Q: What is the target, and where does the binder sit?

A: The target is a pyocin activator PrtN family protein from Roseobacteraceae, and the sequence shown may be just one domain of it. The binder is a minibinder of 73 residues folded into three helices. Everything said here about structure or binding is computed; none of it has been measured in a laboratory.

Target sequence: MQTIFMLMGRYDARVMVPLEAVRQDFFPELSLNLLKTKTDSGEIPLVVTRLGSSQKSGRMVHVKDLADFLDEQVKKARTEARRKAA

Starting binder sequence: SSSKKMKKEFLKRFAKMNLKQLEKYDKEMTENFDNLLFFAKLNGAKKFKKWVKKQKKLFDKLVKKALKEKAAQ

Structure prediction before any mutation:
Amino acid sequence: MQTIFMLMGRYDARVMVPLEAVRQDFFPELSLNLLKTKTDSGEIPLVVTRLGSSQKSGRMVHVKDLADFLDEQVKKARTEARRKAA
Amino acid sequence: SSSKKMKKEFLKRFAKMNLKQLEKYDKEMTENFDNLLFFAKLNGAKKFKKWVKKQKKLFDKLVKKALKEKAAQ
């Protein structure tokens, strides 16, 4: 819930955020091409869309989908950390 | 400028809350900051981590003042 509020603040209330901006913030160790490959394959379960029908259309991430991704990744990682500690 | 905008948004939310609602919101935001910092540390997202820490510091200052003011009403 609060994650989307924070992301709206970070991205100046943009609903759609360029994939490169997402890469710089959340996947700085991946190249853009590798992030494209991993999101296309579903290895990174982040929803990525293209605005418009052209291949020239940049890859974009809806801020709600980004928030859902971040929340789910944190949930998974905390669950795994608790299971290992048990 | 971005900090000024975040301050305005936090204060706007506080204005709509009574004391109990603000205490709950404080807990929810604290958990959200911890989650975002956890993600950032796991993924080496240093730029995002720095930004989240800045927002948490701002929020903690503002919410402490707002809690005190609402408790006095």

Q: What does the site on the target look like?

A: It is largely greasy, with charges around it. One target helix offers Phe5, Met6 and Gly9, with Arg10 and Asp12 near its end. Asp25 and Phe26 lead into a loop with Pro28, and a later helix adds Phe69, Leu70, Val74, Ala77 and Arg78. Binder helix 1 lies over target Phe5, helix 2 runs from target Gln2 to Arg78, and helix 3 covers target Met6, Arg10 and Phe26.

Q: Start with Asn32→Ser/Asn43→Val. Binder Asn32, in helix 2, rests on target Gln2 and hydrogen-bonds with target Thr3; Asn43, at the far end of that helix, only grazes target Phe26 and Pro28. Real talk, is this pair bad news for binding?

A: Yes, predicted binding suffers. Ser32 stays on target Gln2 and its side chain hydrogen-bonds to the backbone there, but the Thr3 bond is gone. Val43 still only brushes Phe26, and binder Phe39 loses target Phe69. The contacts don't show which replacement is at fault. The starting design remains the current lead.

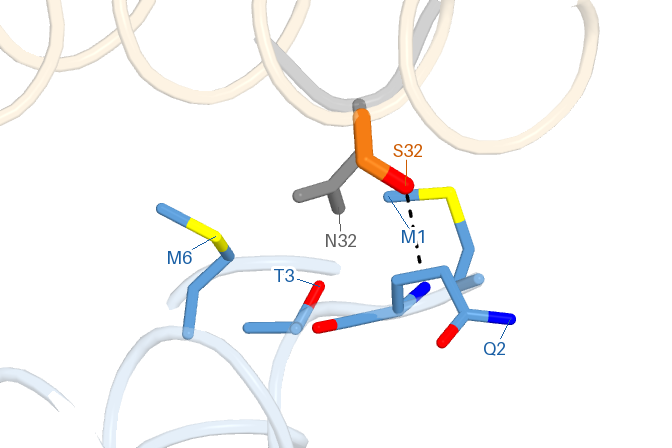
Asn32→Ser near target Met1, Gln2, Thr3 and Met6, with the old side chain gray, the new one orange and the target's residues blue. The close-ups each come from a single predicted structure, whose polar contacts are dashed; only those that persist from model to model count as bonds in the text.

Q: Next, Phe10→Trp/Phe48→Met. Binder Phe10, in helix 1, sits on target Phe5; Phe48, in helix 3, covers target Arg10, Asp25 and Phe26. Compared with the current lead, has binding improved?

A: Yes, the predictions say binding has improved. Both new residues keep the old contacts, while binder Phe39 adds target Phe27 and Ala45 now meets Phe26 and Pro28. Larger Trp and flexible Met may fill the greasy surface a little better, though the two effects can't be separated. Both replacements are carried forward.

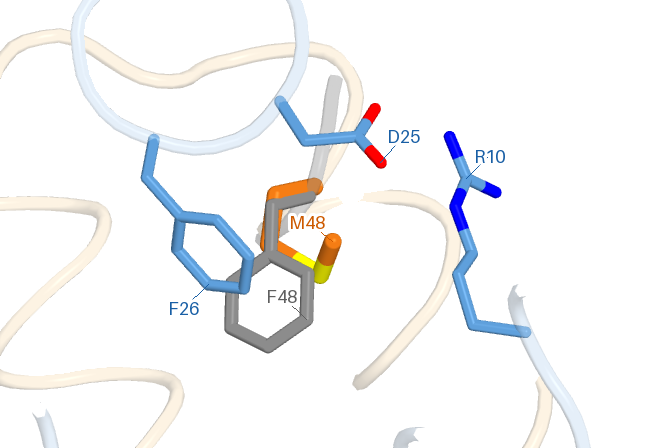
Phe48→Met beside target Arg10, Asp25 and Phe26.

Q: Now Lys5→Arg/Glu9→Met, both in helix 1. Lys5 hardly reaches target Asp12, and Glu9 lies against target Phe5. Might this design be expected to bind more poorly?

A: No; it should bind better, by prediction. Arg5 forms a salt bridge with target Asp12 and hydrogen-bonds to the backbone of Gly9 and Arg10. Met9 touches Phe5 and Gly9, and Trp10 also reaches Met6. The likely reason is better-matched charge at Asp12 and more greasy contact, with the credit shared. Both replacements join the current lead.

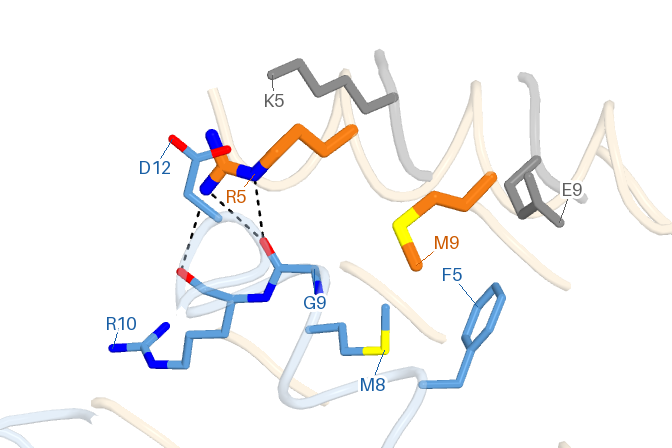
Lys5→Arg and Glu9→Met near target Phe5, Met8, Gly9, Arg10 and Asp12.

Q: Take Lys47→Leu. Lys47, in helix 3, is a positive charge close to another, target Arg10. What would you expect this to do to the strength of binding, if anything?

A: Probably nothing; predicted binding is about the same. Leu47 has no lasting contact with the target, and Arg5 loses its hydrogen bond to the Arg10 backbone. Removing the repulsion may be a gain too small to show. The current lead stands.

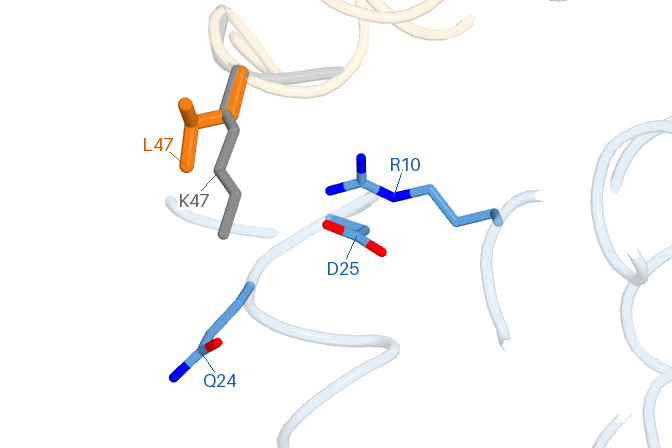
Lys47→Leu near target Arg10, Gln24 and Asp25.

Q: Good or bad for binding: Phe33→Ile/Trp51→Met? Phe33, in helix 2, rests on target Met6; Trp51, in helix 3, covers target Met6 and Arg10.

A: Bad; binding is predicted to be far worse. The model finds no reliable placement for this design, so there are no new contacts to read. Both replacements take an aromatic ring away from target Met6, which may be the trouble, but the pair can't be split. The current lead is unchanged.

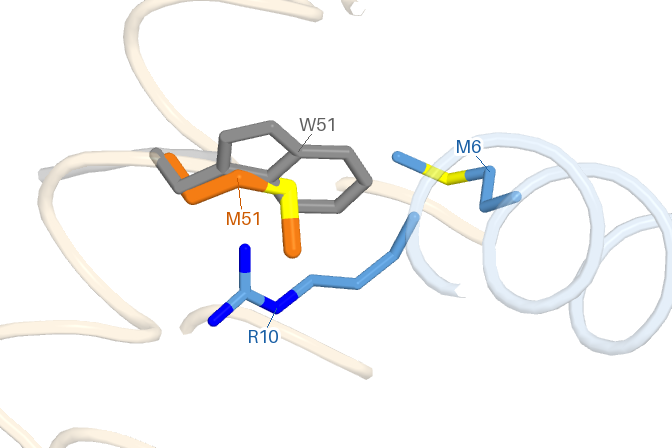
Trp51→Met near target Met6 and Arg10.

Q: What about Trp10→Phe/Met48→Phe, which restores two starting residues? Trp10 touches target Phe5 and Met6; Met48 touches target Arg10, Asp25 and Phe26. Real talk, is that bad news?

A: No, it's neutral news: predicted binding is on a par. Phe10 keeps Phe5 but not Met6, and Phe48 keeps all three of its contacts. Elsewhere, Phe39 loses Phe27 and Ala45 loses Pro28. All of these side chains are greasy, which may be what matters most here. The earlier gain from Trp10 and Met48 therefore looks dependent on the rest of the design. The current lead keeps them.

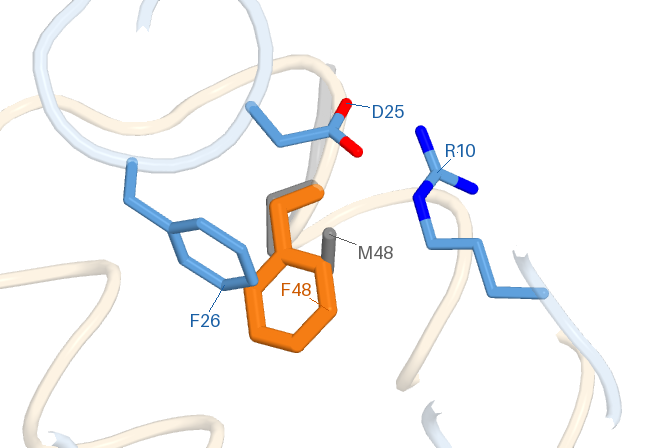
Met48→Phe beside target Arg10, Asp25 and Phe26.

Q: Then Ala45→Arg alone. Ala45 is in the loop before helix 3, against target Phe26 and Pro28. Compared with the current lead, has binding improved?

A: No, binding is predicted to decline sharply. The model no longer places the binder with any confidence, so Arg45 has no contacts to report. A long, charged side chain probably doesn't fit where a small one sat against greasy residues. Ala45 stays.

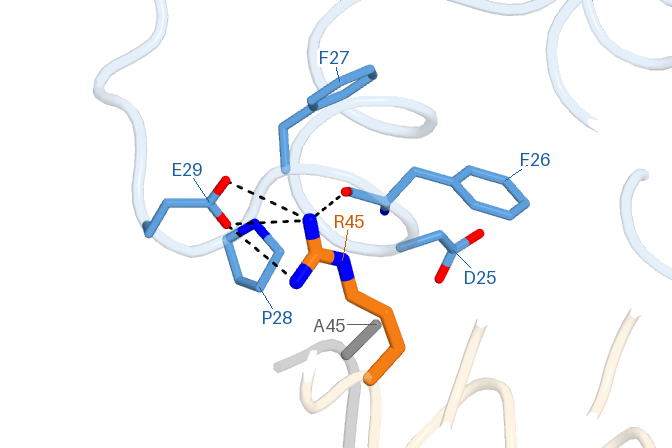
Ala45→Arg near target Asp25, Phe26, Phe27, Pro28 and Glu29.

Q: Asn32→Thr/Gln55→Phe is next. Asn32 still rests on target Gln2 and hydrogen-bonds with target Thr3; Gln55, in helix 3, touches target Met6. Might this design bind more poorly?

A: No; binding should be similar, according to the prediction. Thr32 hydrogen-bonds to the Gln2 backbone and touches Gln2 and Thr3, while Phe55 only skims Met6. Binder Glu31 and Asn35 gain target Met1, but Arg5 loses its packing on Asp12 and its bond to the Arg10 backbone. Gains and losses may cancel. The current lead stands.

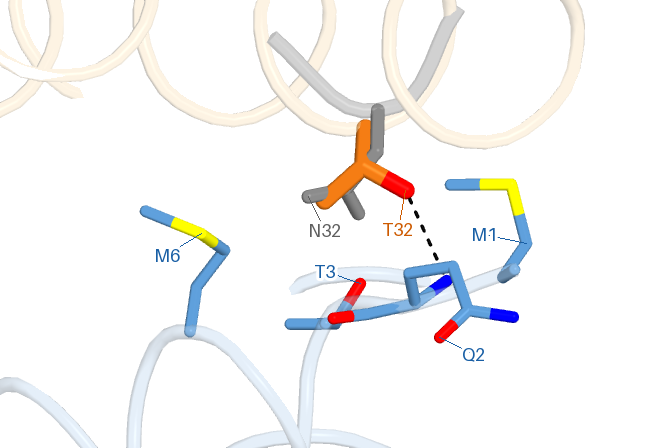
Asn32→Thr, from the paired design, near target Met1, Gln2, Thr3 and Met6.

Q: Consider Arg5→Tyr/Glu28→Gly. Arg5 has its salt bridge with target Asp12 and bonds to the backbone of Gly9 and Arg10; Glu28, in helix 2, just meets target Gln2. What would you expect this to do to binding?

A: Probably weaken it, and by a lot in the prediction. Tyr5 touches only Gly9, and Gly28 touches nothing steadily. Met6 and Met9 also lose Gly9, and Trp10 loses Phe5. Neutral Tyr can't replace the salt bridge, a likely part of the loss, though Gly28 may contribute. Neither replacement is kept.

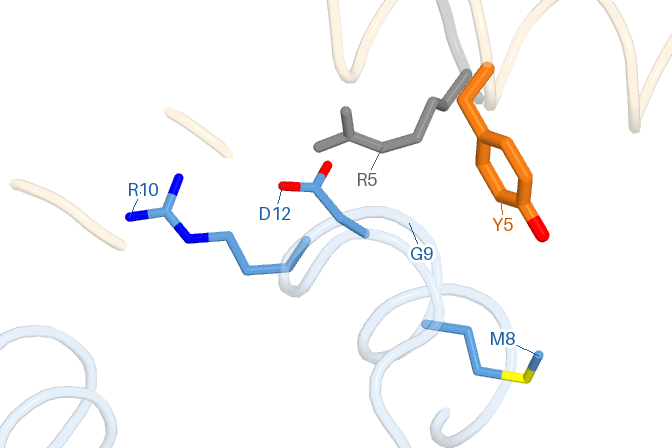
Arg5→Tyr near target Met8, Gly9, Arg10 and Asp12.

Q: Good or bad for binding: Phe33→Thr on its own? Phe33 rests on target Met6.

A: Bad; the predicted binding is worse. Thr33 has no steady contact with the target. Tyr25 gains a hydrogen bond with Gln2, but Met6 of the binder loses Phe5 and Met9 loses Gly9. Thr is probably too small and too polar to stand in for the ring against Met6. Phe33 remains.

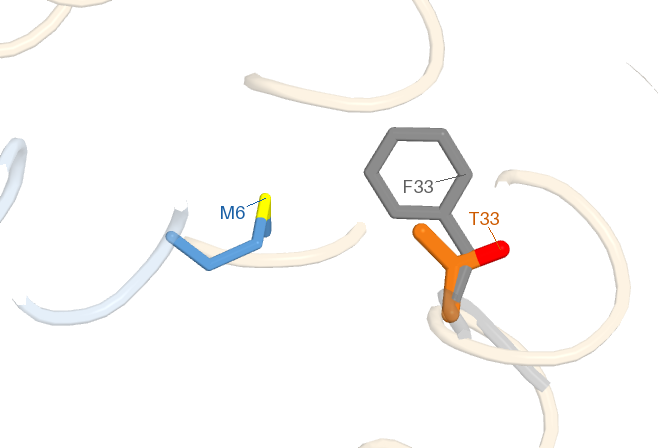
Phe33→Thr near target Met6.

Q: Now Asn32→Asp/Phe39→Leu, both in helix 2. Asn32 has its contacts with target Gln2 and Thr3; Phe39 is buried among target Phe26, Phe27, Phe69, Leu70, Gln73 and Val74. Real talk, is this bad news?

A: Yes, predicted binding suffers badly. Asp32 hydrogen-bonds to the Gln2 backbone but loses Thr3. Leu39 keeps Leu70, Gln73 and Val74 and loses all three phenylalanines. The smaller, non-aromatic side chain is a plausible cause, though the new charge at 32 can't be cleared. The current lead is unchanged.

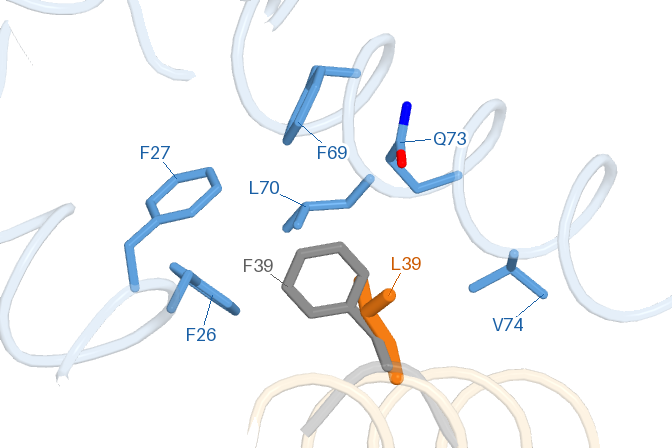
Phe39→Leu among target Phe26, Phe27, Phe69, Leu70, Gln73 and Val74.

Q: Ala45→Arg comes back with a partner: Ala45→Arg/Met48→Glu. Ala45 lies on target Phe26 and Pro28, Met48 on target Arg10, Asp25 and Phe26. Compared with the current lead, has binding improved?

A: No, binding is predicted to decline severely. Again the model gives no trustworthy placement and so no contacts. Arg45 alone is already expected to do this much harm, so the effect of Glu48 stays hidden. Neither is carried forward.

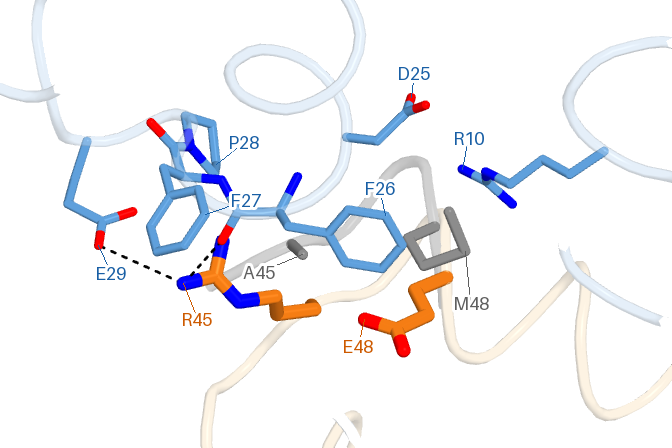
Ala45→Arg and Met48→Glu near target Arg10, Asp25, Phe26, Phe27, Pro28 and Glu29.

Q: And Asn32→Thr without a partner? Asn32 touches target Gln2 and hydrogen-bonds with target Thr3. Might it bind more poorly?

A: No; it should bind better, the prediction says. Thr32 gives up the Thr3 bond, and its side chain hydrogen-bonds to the Gln2 backbone instead. Asn35 gains target Met1, while Arg5 loses its bond to the Arg10 backbone. Ser32 made the same Gln2 bond in a weaker design, so that bond can't be the whole explanation; Thr's extra methyl group may help. Thr32 is carried forward.

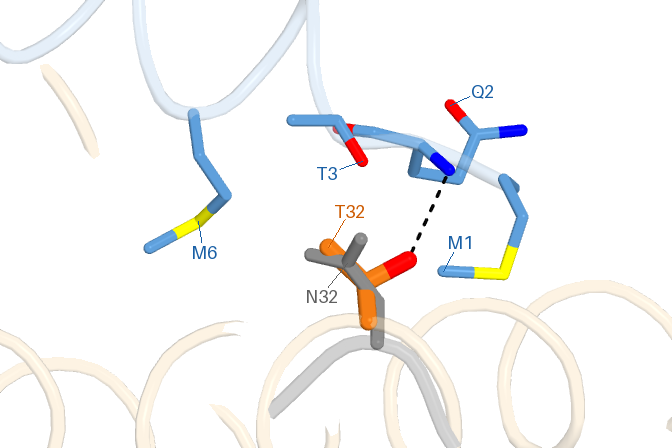
Asn32→Thr, as a single replacement, near target Met1, Gln2, Thr3 and Met6.

Q: On to Tyr25→Pro. Tyr25, in helix 2, rests on target Gln2. What would you expect it to do to binding?

A: Probably nothing; predicted binding is about level. Pro25 has no steady contact, but Asp26 now hydrogen-bonds with Gln2, Glu28 packs there in place of its own hydrogen bond, and Arg5 regains the Arg10 backbone. These neighbors may make up for the lost ring. The current lead keeps Tyr25.

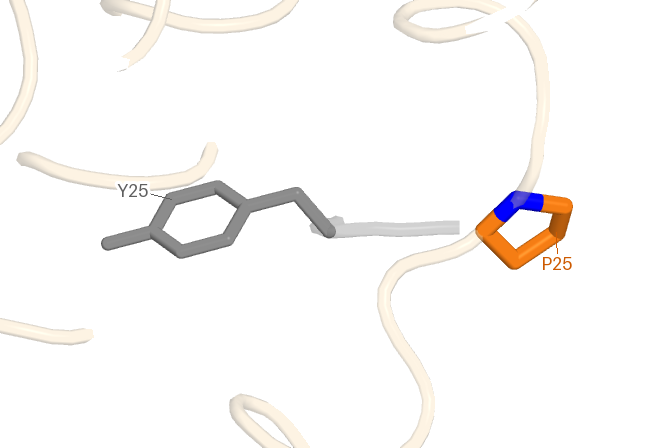
Tyr25→Pro, with the old binder laid onto the new pose and no target residue close enough to be drawn.

Q: Good or bad for binding: Met9→Glu, which restores the starting residue? Met9 touches target Phe5 and Gly9.

A: Neither good nor bad, as far as the prediction goes. Glu9 keeps Phe5 and loses Gly9; Met29 gains Phe5, and Trp10 loses Met6. Position 9 probably lies where a charge costs little. Met9 stays in the current lead.

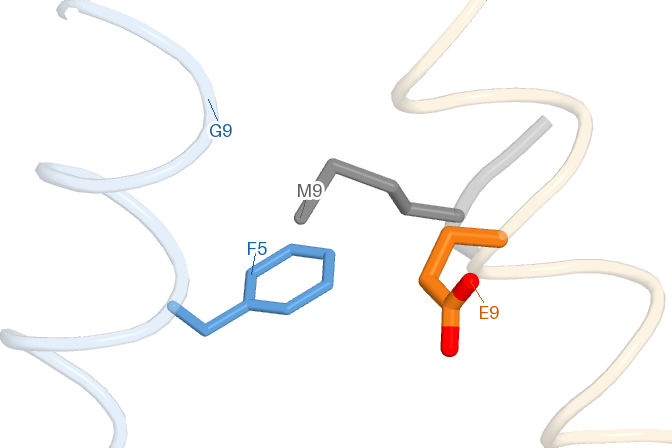
Met9→Glu, as a single replacement, near target Phe5 and Gly9.

Q: Next, Gly44→Ile/Ala45→His, in the loop before helix 3. Gly44 lightly meets target Pro28 and Glu29; Ala45 lies on target Phe26 and Pro28. Real talk, is this bad news?

A: Yes, predicted binding suffers heavily. Yet His45 keeps both contacts and its side chain adds a hydrogen bond to the Phe26 backbone. Ile44 loses its light touch, and Phe39 loses Phe27. The contacts don't account for so large a drop; added bulk in a tight loop is one possibility. The current lead stands.

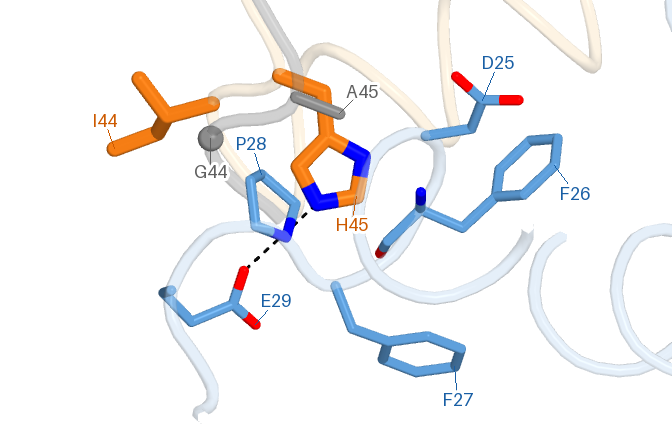
Gly44→Ile and Ala45→His near target Asp25, Phe26, Phe27, Pro28 and Glu29.

Q: Try Arg5→Lys/Met48→Lys. Arg5 has the salt bridge with target Asp12 and a bond to the Gly9 backbone; Met48 covers target Arg10, Asp25 and Phe26. Compared with the current lead, has binding improved?

A: No, binding is predicted to decline greatly. Lys5 keeps the salt bridge but loses the backbone bond. Lys48 gains a salt bridge with Asp25, yet it also brings a positive charge near Arg10. That repulsion may outweigh the attraction, though the change at 5 may share the blame. Neither is kept.

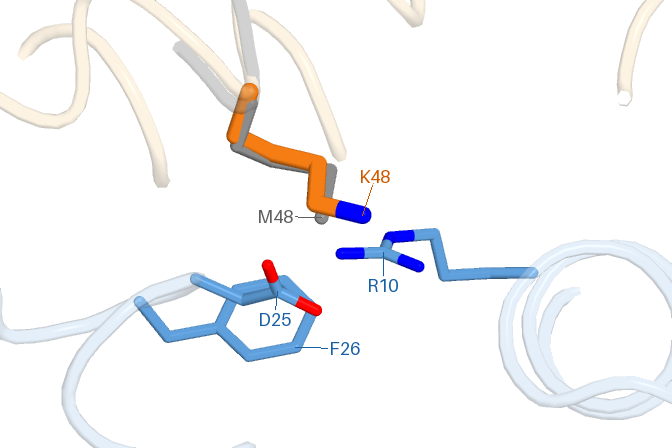
Met48→Lys near target Arg10, Asp25 and Phe26.

Q: Then Met9→Glu/Glu23→Gln. Met9 touches target Phe5 and Gly9; Glu23, in helix 2, touches nothing on the target. Might this design bind more poorly?

A: No; binding should be similar, by prediction. Glu9 again keeps Phe5 and loses Gly9, with Met29 gaining Phe5 and Trp10 losing Met6. Gln23 touches nothing either, so little change is unsurprising. The current lead is kept.

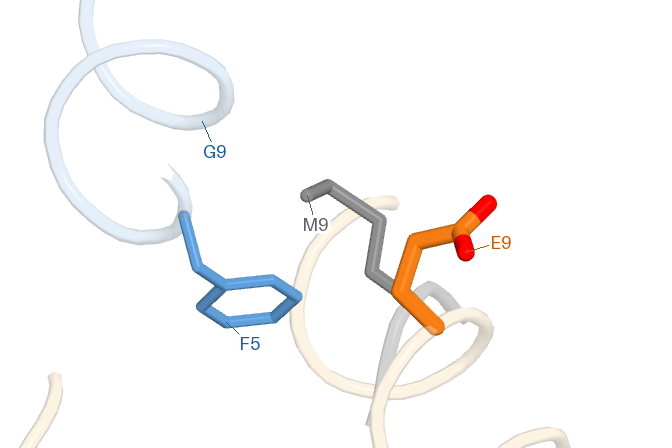
Met9→Glu, from the design with Glu23→Gln, near target Phe5 and Gly9.

Q: Which design is the overall best?

A: The one carrying Lys5→Arg, Glu9→Met, Phe10→Trp, Asn32→Thr and Phe48→Met. It is predicted to bind far better than the starting design, with a confidently modelled interface.

Final binder sequence: SSSKRMKKMWLKRFAKMNLKQLEKYDKEMTETFDNLLFFAKLNGAKKMKKWVKKQKKLFDKLVKKALKEKAAQ

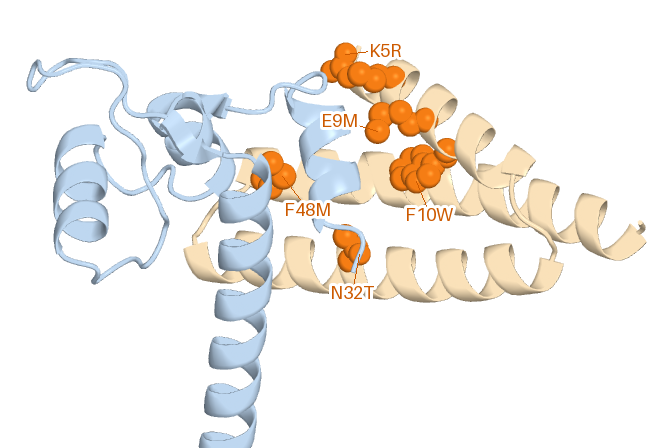
The whole final complex, with the target pale blue, the binder pale orange and the side chains that differ from the start as orange spheres.

Q: So what does this target want from a binder?

A: Above all, the predictions favor greasy side chains against its greasy patches. Phe33 belongs on target Met6: Thr there is worse by itself. Phe39 fills the pocket between target Phe26 and Val74, and Leu looks too small, though it was tried only alongside Asp32. Position 10 accepts Trp or Phe on target Phe5. Position 48 accepts Met or Phe, while Lys and Glu appear only in designs that fare badly with other changes present. Trp51 probably matters too, but it was replaced only together with Phe33.

Position 45 needs something small. Arg is harmful alone, and His fares badly beside Ile44. At position 5, Arg suits target Asp12 and the nearby backbone, though its value was never isolated. At 32, Thr is favored over Asn, while Ser and Asp appear only in weaker pairs.

Other places are forgiving: 9 takes Met or Glu, 47 takes Lys or Leu, and 25 takes Tyr or Pro with little predicted change. Binder Met6, Arg13, Met29, Asn35, Leu36 and Phe38 also touch the target but were never varied, so their importance is open. What to avoid is bulk in the loop at 45, lost rings at 33 and probably 39, and, more tentatively, a new positive charge near target Arg10.